Mutating a minibinder against a cyclic nucleotide-binding domain-containing protein

The target is a cyclic nucleotide-binding domain-containing protein from Bacteroidia.

Target sequence: MAVFNKHLELKGIADIKDFFIKKGILSEYKRNDLYVRQGEAHNHVGFILKGGFRYLGYTSDGKDQIVGYSFENDFVVDYGSFQIKKTSTVDAQAIKDSTVLNLTHNELNIFYDHFHNKNLRAELAETLLEDIYSRLVSLYCDSPKERYLKLIERYPEILNLVSLREIASFIKITPETLSRIRKNVIHEQTLI

Starting binder: GEAEEARKDEADAAKRKIQRPRLLRLRAHFARFVAEARRKLDEARGSGAPASRILFWERILANLQNIYGFILRALADVARLDAEYEERKRARQ

The two are predicted to dock like this:
């Protein structure tokens, strides 16, 4: 099954999810509710049972910029900031009605302290950090069309989960550019 | 058994030998990103840029500093695990 975030492929993730199911505290969010607000301390990680979240940064003129997603069966948190106990650098906002199981920093430490793979925390960190860096490189090296095609190849279900305007924001192109790219891709496919 | 546990310890340590250089490269990259963001912030303040541009670079710098701190935490975890491995290895002699 395709996953949006690469960390979901790590060995041990299923055990973390099981720990959330056993120990997590349930919370519910309506569409557009914030799980975490930029600049606020947040002592919880969520496992998403239902729904999903977008991560928002802001441009210099104050407009929203989508910088990531966590969909159903994934986790919601600004993990880097959470792990070093700093305030969040992004908003995490529900894209639709969502149900989340929550664990605190201390509860997650209990999991890591008792898990047989003591390196899991560092493996997770490395995976998340490589993804952040890879996305930065893509902004410099990939064309708009390449960014779109790589996204759709990796996670085609995103077309059913979020709007085209949001996809355009996420891959840092205008909605008009995305429309042109999609039209071109469809035309190429019909020539087969 | 005891031999299987030692083999697992050794395999885990070998994984960290690959992991550590990757984290060090990330540290170097993000150290440069932090330095660049600091430079941009200083330029904005020195040129009398609008408050919104100064705030933007303050937020970018804070974000990069958090990522840098996250890398340092990961390196510290690796170092701790390696120290524990070396202690166990010595105890087996």
């Amino acid at each position: 099954m395709a996953v949006f975030n690469k960390h979901l492929e790590l060995k041990g993730i299923a055990d973390i999810k099981d720990f959330f199911i056993k120990k997590g505290i349930l919370s519910e969010y309506k569409r557009n509710d914030l799980y975490v607000r930029q600049g606020e301390a947040h002592n919880h990680v969520g496992f998403i049972l239902k729904g999903g979240f977008r991560y928002l940064g802001y441009t210099s003129d104050g407009k929203d910029q989508i910088v990531g997603y966590s969909f159903e069966n994934d986790f919601v948190v600004d993990y880097g900031s959470f792990q070093i106990k700093k305030t969040s650098t992004v908003d995490a906002q529900a894209i639709k009605d969502s149900t989340v199981l929550n664990l605190t920093h201390n509860e997650l430490n209990i999991f890591y302290d008792h898990f047989h793979n003591k390196n899991l925390r560092a493996e997770l960190a490395e995976t998340l950090l490589e993804d952040i860096y890879s996305r930065l490189v893509s902004l410099y090296c990939d064309s708009p069309k390449e960014r779109y095609l790589k996204l759709i190849e990796r996670y085609p279900e995103i077309l059913n989960l979020v709007s085209l305007r949001e996809i355009a924001s996420f891959i840092k192109i205008t909605p008009e550019t995305l429309s042109r790219i999609r039209k071109n891709v469809i035309h190429e496919q019909t020539l087969i | 058994g005891e031999a299987e546990e030692a083999r697992k310890d050794e395999a885990d340590a070998a994984k960290r030998k690959i992991q550590r250089p990757r984290l060090l490269r990330l540290r170097a990259h993000f150290a440069r990103f932090v330095a660049e963001a600091r430079r941009k912030l200083d330029e904005a303040r020195g040129s009398g840029a609008p408050a919104s541009r100064i705030l933007f670079w303050e937020r970018i710098l804070a974000n990069l500093q958090n990522i840098y701190g996250f890398i340092l935490r990961a390196l510290a975890d690796v170092a701790r695990l390696d120290a524990e491995y070396e202690e166990r290895k010595r105890a087996r002699q």

Every verdict on binding comes from an interface prediction, so structures and outcomes alike are computed, not measured.

Problem 1. Asp77, on the binder's second helix, only grazes target Arg121. What does the longer acid of Asp77Glu do?

Solution. It is expected to hurt badly, and the starting design remains the running best. The variant cannot be placed reliably on the target, so no contacts explain the loss.

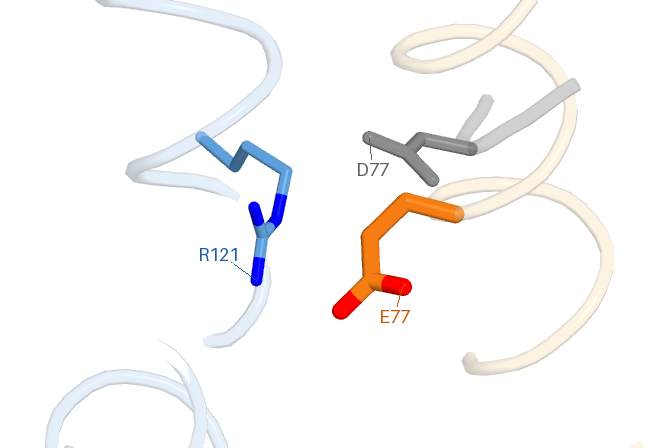
Asp77Glu near target Arg121, with the old side chain gray, the new one orange and target residues blue. These views use one predicted model apiece and draw its polar contacts as dashes; the text counts only contacts that most of the models share.

Problem 2. Binder Ile71, on the second helix, rests against target Leu129. How does Ile71Phe fare?

Solution. This mutation is expected to hurt and is dropped. The ring still meets Leu129, but may be too bulky to fit comfortably.

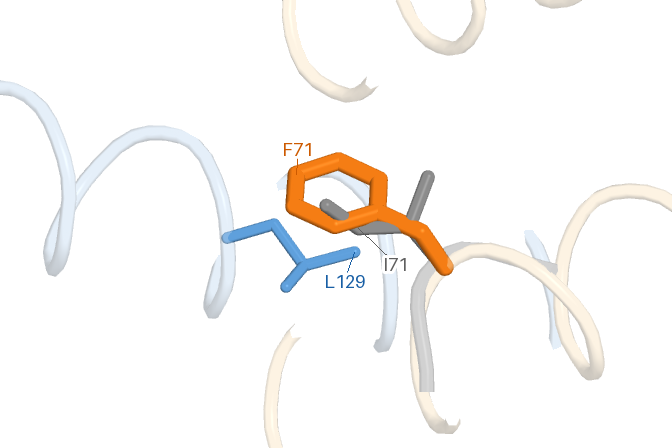
Ile71Phe beside target Leu129.

Problem 3. On the binder's first helix, His29 lies against target Tyr133 and hydrogen-bonds to it. What follows from His29Ile?

Solution. The step is expected to hurt severely and is discarded. No dependable bound structure emerges, though one possibility is that Tyr133 prefers a flat ring to a branched neighbor.

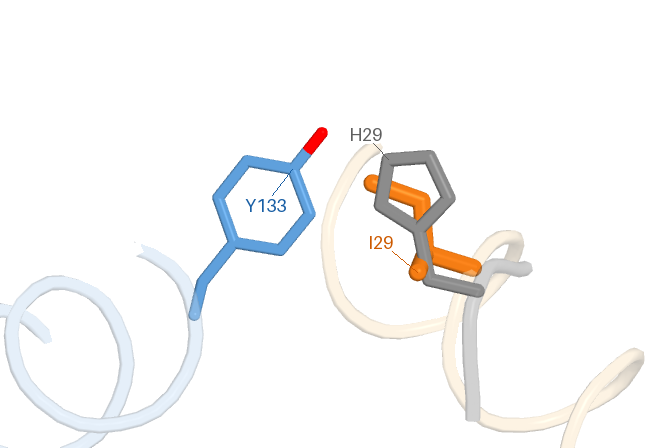
His29Ile beside target Tyr133.

Problem 4. Binder Lys8, early in the first helix, brushes His116 in a target loop. Does Lys8Arg matter?

Solution. No real change is expected, so Lys8 stays. Arginine keeps both the positive charge and the marginal contact.

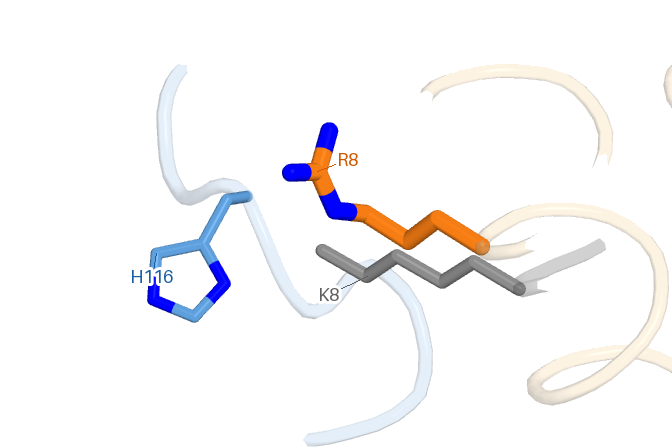
Lys8Arg near target His116.

Problem 5. Ala74, on the binder's second helix, scarcely reaches target Ala125. What is the effect of Ala74Thr?

Solution. It is expected to help, and joins the running best. Thr74 sits against Ala122 and Ala125 on a target helix, probably filling space that these small side chains leave open.

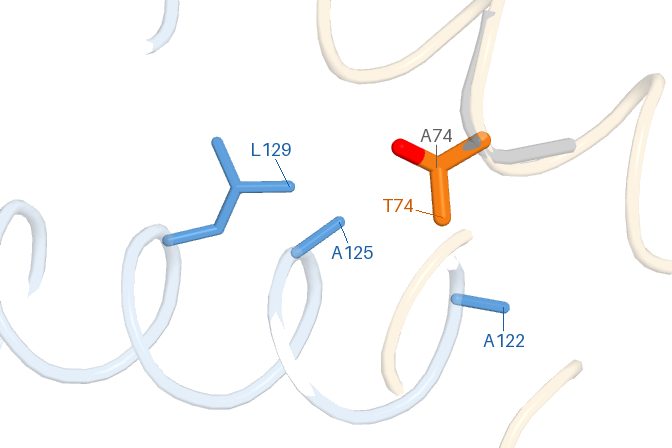
Ala74Thr with target Ala122, Ala125 and Leu129.

Problem 6. Binder Gln19, on the first helix, hydrogen-bonds to target Asn119, Glu126 and the backbone of Ala122. How does the nonpolar substitution Gln19Leu compare?

Solution. Leucine is expected to help and is carried forward. It lies against target Ala122, Glu123 and Glu126. Elsewhere, binder Arg16 and the backbone of Asp12 gain hydrogen bonds to target Asn119, and binder Asp77 forms a salt bridge with target Arg121, while binder Arg22 loses its bridge to Glu126. Nonpolar packing may suit this spot because glutamine is costly to remove from water.

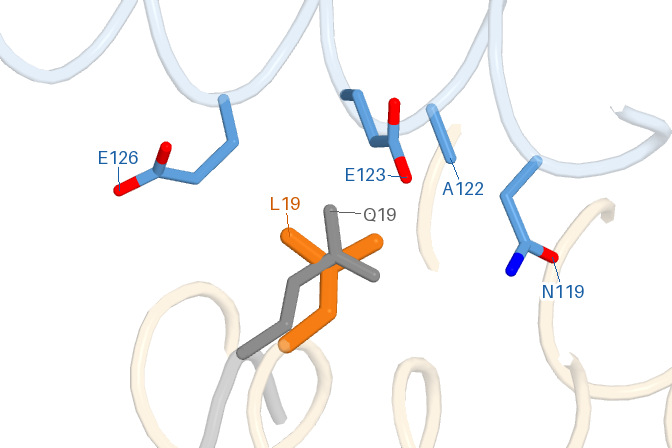
Gln19Leu with target Asn119, Ala122, Glu123 and Glu126.

Problem 7. Binder Phe30, on the first helix, contacts target Ile132, Tyr133 and Leu136, while Leu81, on the second, meets target Lys118. What comes of Phe30Leu + Leu81His?

Solution. Together they are expected to hurt greatly, and neither is kept. Leu30 has no lasting target contact, and His81 only skims Lys118. Losing the ring's reach into a hydrophobic patch is a plausible cause, but the mutations are not tested separately.

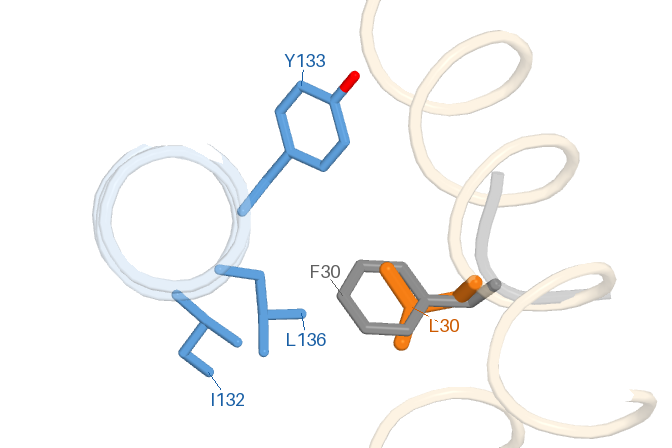
Phe30Leu with target Ile132, Tyr133 and Leu136.

Problem 8. Binder Leu26, on the first helix, presses against target Leu129 and Tyr133, and Phe56, on the second, covers target Thr59 and Ser60. What about Leu26Ala + Phe56Leu?

Solution. The pair is rejected, since it is expected to hurt badly. Ala26 hardly reaches Leu129, Leu56 keeps only Ser60, and binder Phe30 loses Tyr133. Both side chains shrink, so lost packing at either site could be responsible.

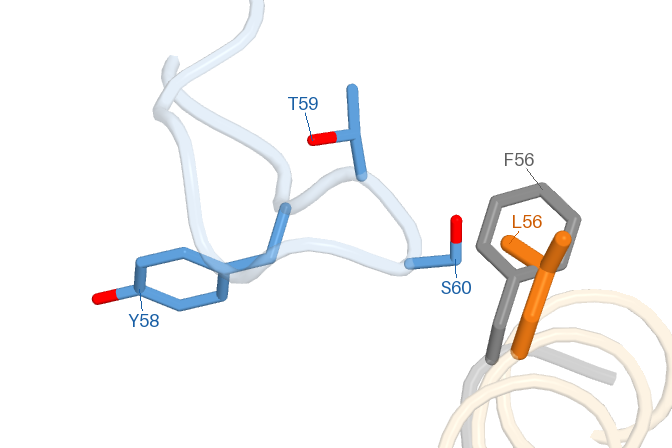
Phe56Leu with target Tyr58, Thr59 and Ser60.

Problem 9. In the running best, binder Leu26 still meets target Leu129 and Tyr133. What does Leu26Gly do alone?

Solution. It is expected to hurt severely, so leucine stays. Gly26 makes only faint contact with Leu129, and binder His29 and Asn66 lose hydrogen bonds to target Tyr133 and Ser81, respectively. The position seems to need hydrophobic bulk, and glycine may also loosen the helix.

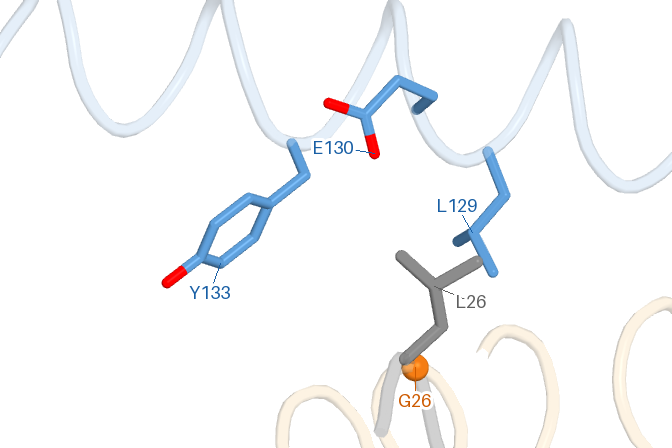
Leu26Gly with target Leu129, Glu130 and Tyr133.

Problem 10. On the binder's second helix, Ile71 touches target Leu129, and Arg73 sits near target Arg121. How does Ile71Thr + Arg73Phe fare?

Solution. This step is expected to help, and both mutations enter the running best. Thr71 retains Leu129, while Phe73 settles against target Gln83, Ile84 and Arg121. Nearby, binder Ile67 gains target Ile132, and binder Phe30 trades target Leu136 for Leu129. Replacing charge repulsion with packing is a likely benefit, although neither mutation can be credited alone.

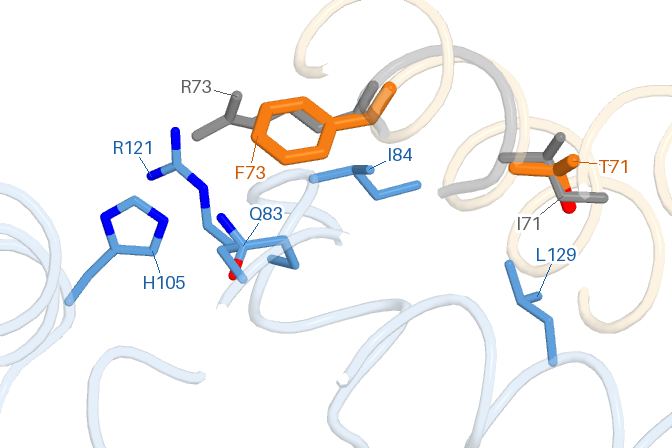
Ile71Thr + Arg73Phe with target residues including Gln83, Ile84, Arg121 and Leu129.

Problem 11. Early in the binder's second helix, Arg53 grazes target Ser60, and Phe56 rests on target Thr59 and Ser60. What results from Arg53Leu + Phe56Gln?

Solution. Predicted binding is about level, and the pair is left behind. Leu53 makes no consistent contact, and Gln56 just brushes Ser60. This patch appears to contribute little, which points toward Leu26Ala as the main trouble in step 8.

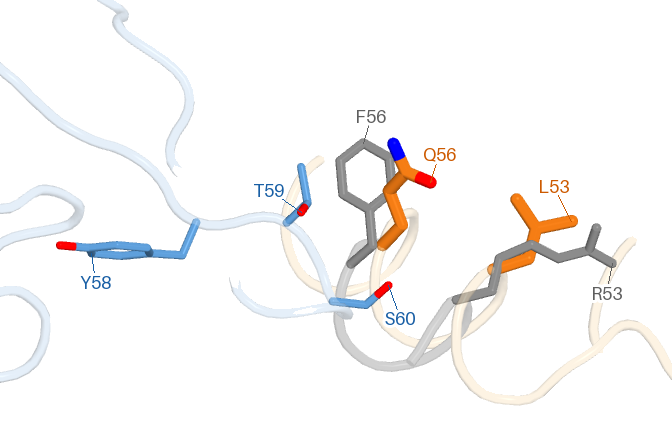
Arg53Leu + Phe56Gln with target Tyr58, Thr59 and Ser60.

Problem 12. Binder Asp77 now has a salt bridge to target Arg121. What does Asp77Glu do in this setting?

Solution. This time it is expected neither to help nor to hurt, and Asp77 stays. Glutamate preserves the bridge and also leans against Arg121. The mutations adopted since step 1 may steady the interface enough to accommodate the longer side chain.

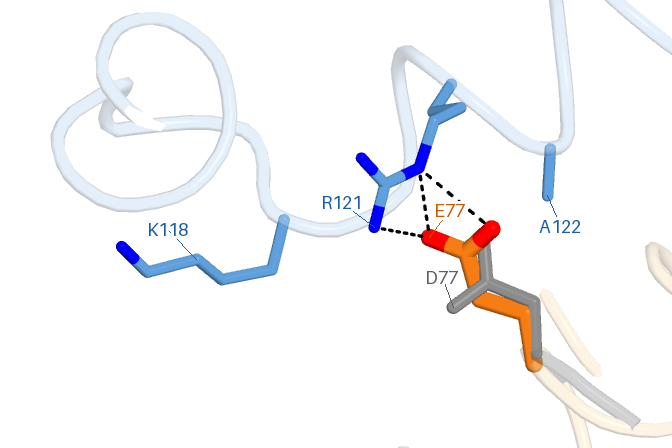
Asp77Glu with target Lys118, Arg121 and Ala122.

Problem 13. Binder His29 touches and hydrogen-bonds to target Tyr133, and Asn63, on the binder's second helix, does likewise with target loop residue Thr89. How does His29Trp + Asn63His compare?

Solution. Little difference is expected, so the running best stands. His63 keeps both interactions with Thr89, while Trp29 lies against Tyr133 without the hydrogen bond. Alongside step 3, this suggests that a ring matters more than that bond at position 29.

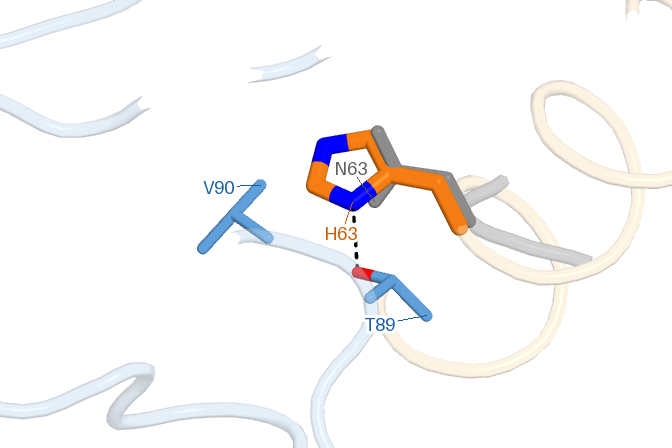
Asn63His with target Thr89 and Val90.

Problem 14. Ile67, on the binder's second helix, contacts target Ile132. What happens with Ile67Val?

Solution. The mutation is predicted to be neutral and is not adopted. Valine still reaches Ile132, so the extra carbon of isoleucine seems dispensable.

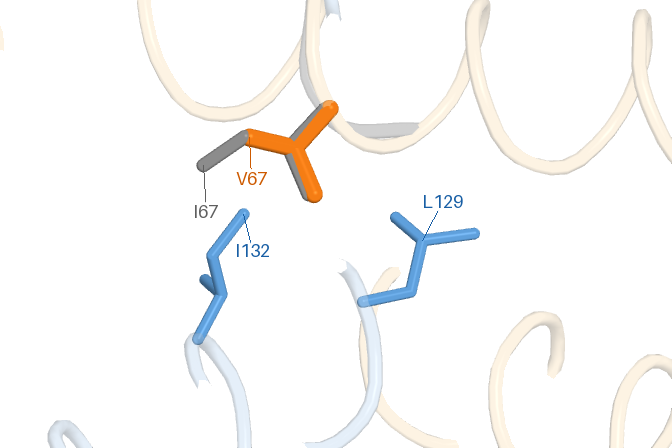
Ile67Val with target Leu129 and Ile132.

Problem 15. Binder Leu23, on the first helix, lies against target Glu126, while Arg59, on the second, skims target Gln38 and Tyr58. What does Leu23Asn + Arg59Tyr bring?

Solution. The combination is expected to hurt greatly and is discarded. Its placement is too uncertain to reveal contacts. Asparagine may weaken packing and helix stability, or tyrosine may fit poorly, but the cause is unresolved.

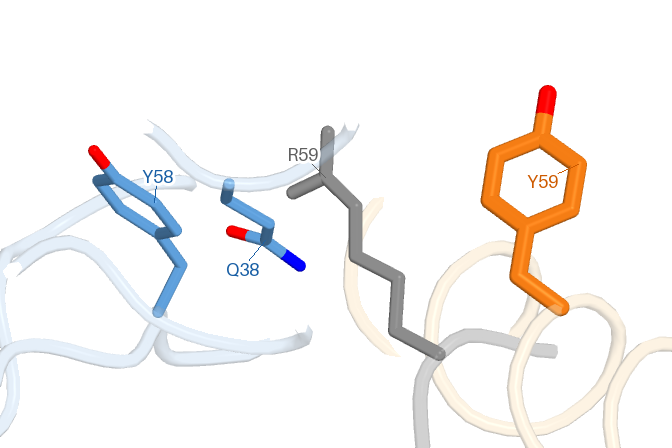
Arg59Tyr near target Gln38 and Tyr58, with the variant overlaid on the earlier design's pose.

Problem 16. Binder Leu19 meets target Ala122 and Glu126. Phe70, on the binder's second helix, nestles among target Tyr79, Gly80, Gln83, Ala125, Leu128 and Leu129. What is the effect of Leu19Met + Phe70Tyr?

Solution. Expected binding stays much the same, and neither mutation is retained. Met19 keeps leucine's partners and adds target Glu123, while Tyr70 occupies the same pocket. Both probably preserve the packing their sites need.

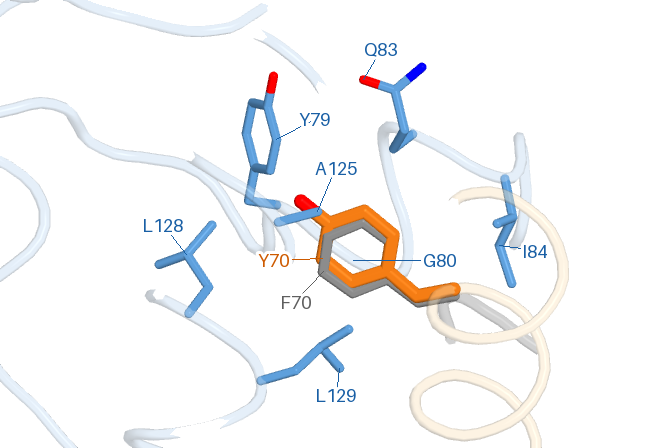
Phe70Tyr among target Tyr79, Gly80, Gln83, Ile84, Ala125, Leu128 and Leu129.

Problem 17. Gly69, on the binder's second helix, is only just in contact with target Ile84. How does Gly69Ile fare?

Solution. It is expected to make no appreciable difference, so Gly69 remains. Ile69 rests on Ile84, but binder Phe70 loses target Leu128, and binder Phe73 loses target Gln83 and Arg121. The gains and losses may cancel.

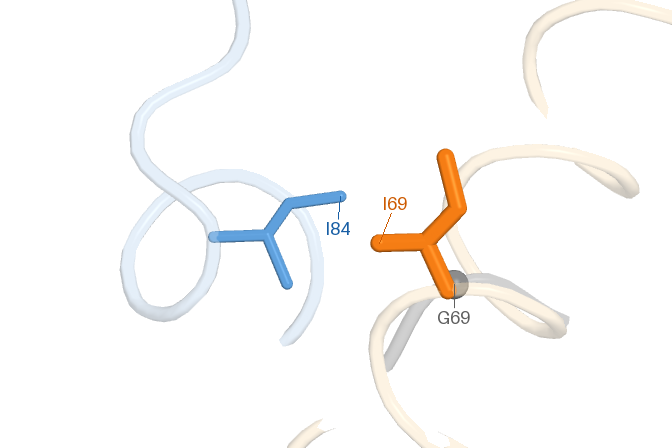
Gly69Ile beside target Ile84.

The overall best design carries Gln19Leu + Ile71Thr + Arg73Phe + Ala74Thr and is predicted to bind far better than the start.

Final binder: GEAEEARKDEADAAKRKILRPRLLRLRAHFARFVAEARRKLDEARGSGAPASRILFWERILANLQNIYGFTLFTLADVARLDAEYEERKRARQ

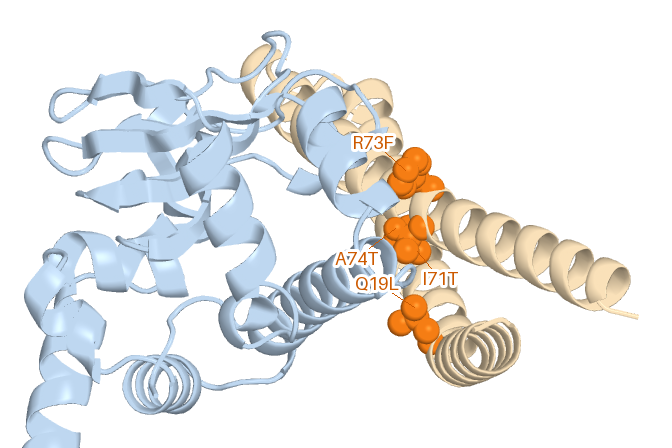
The final complex, with the target pale blue, the binder pale orange and side chains that differ from the start as orange spheres.

The predictions favor a binder that covers the target's helical face from Ala122 to Tyr133 with well-fitted, largely nonpolar side chains. On the binder's first helix, that means leucine or possibly methionine at 19, leucine at 26 and a ring at 29. Leu23 and Phe30 also look worth keeping, though their evidence comes from paired mutations.

On the binder's second helix, the predictions favor keeping an aromatic ring in the pocket at 70, threonine over alanine at 74, and Thr71 together with Phe73, which removes a positive charge near target Arg121. With these and Leu19 in place, either acid at 77 can pair with that arginine. Binder positions 8, 53, 56, 63, 67 and 69 tolerate the substitutions tried, without predicted gain. The changes to avoid are shrinking position 26, giving up the rings at 29 or 30, and placing a bulky ring at 71.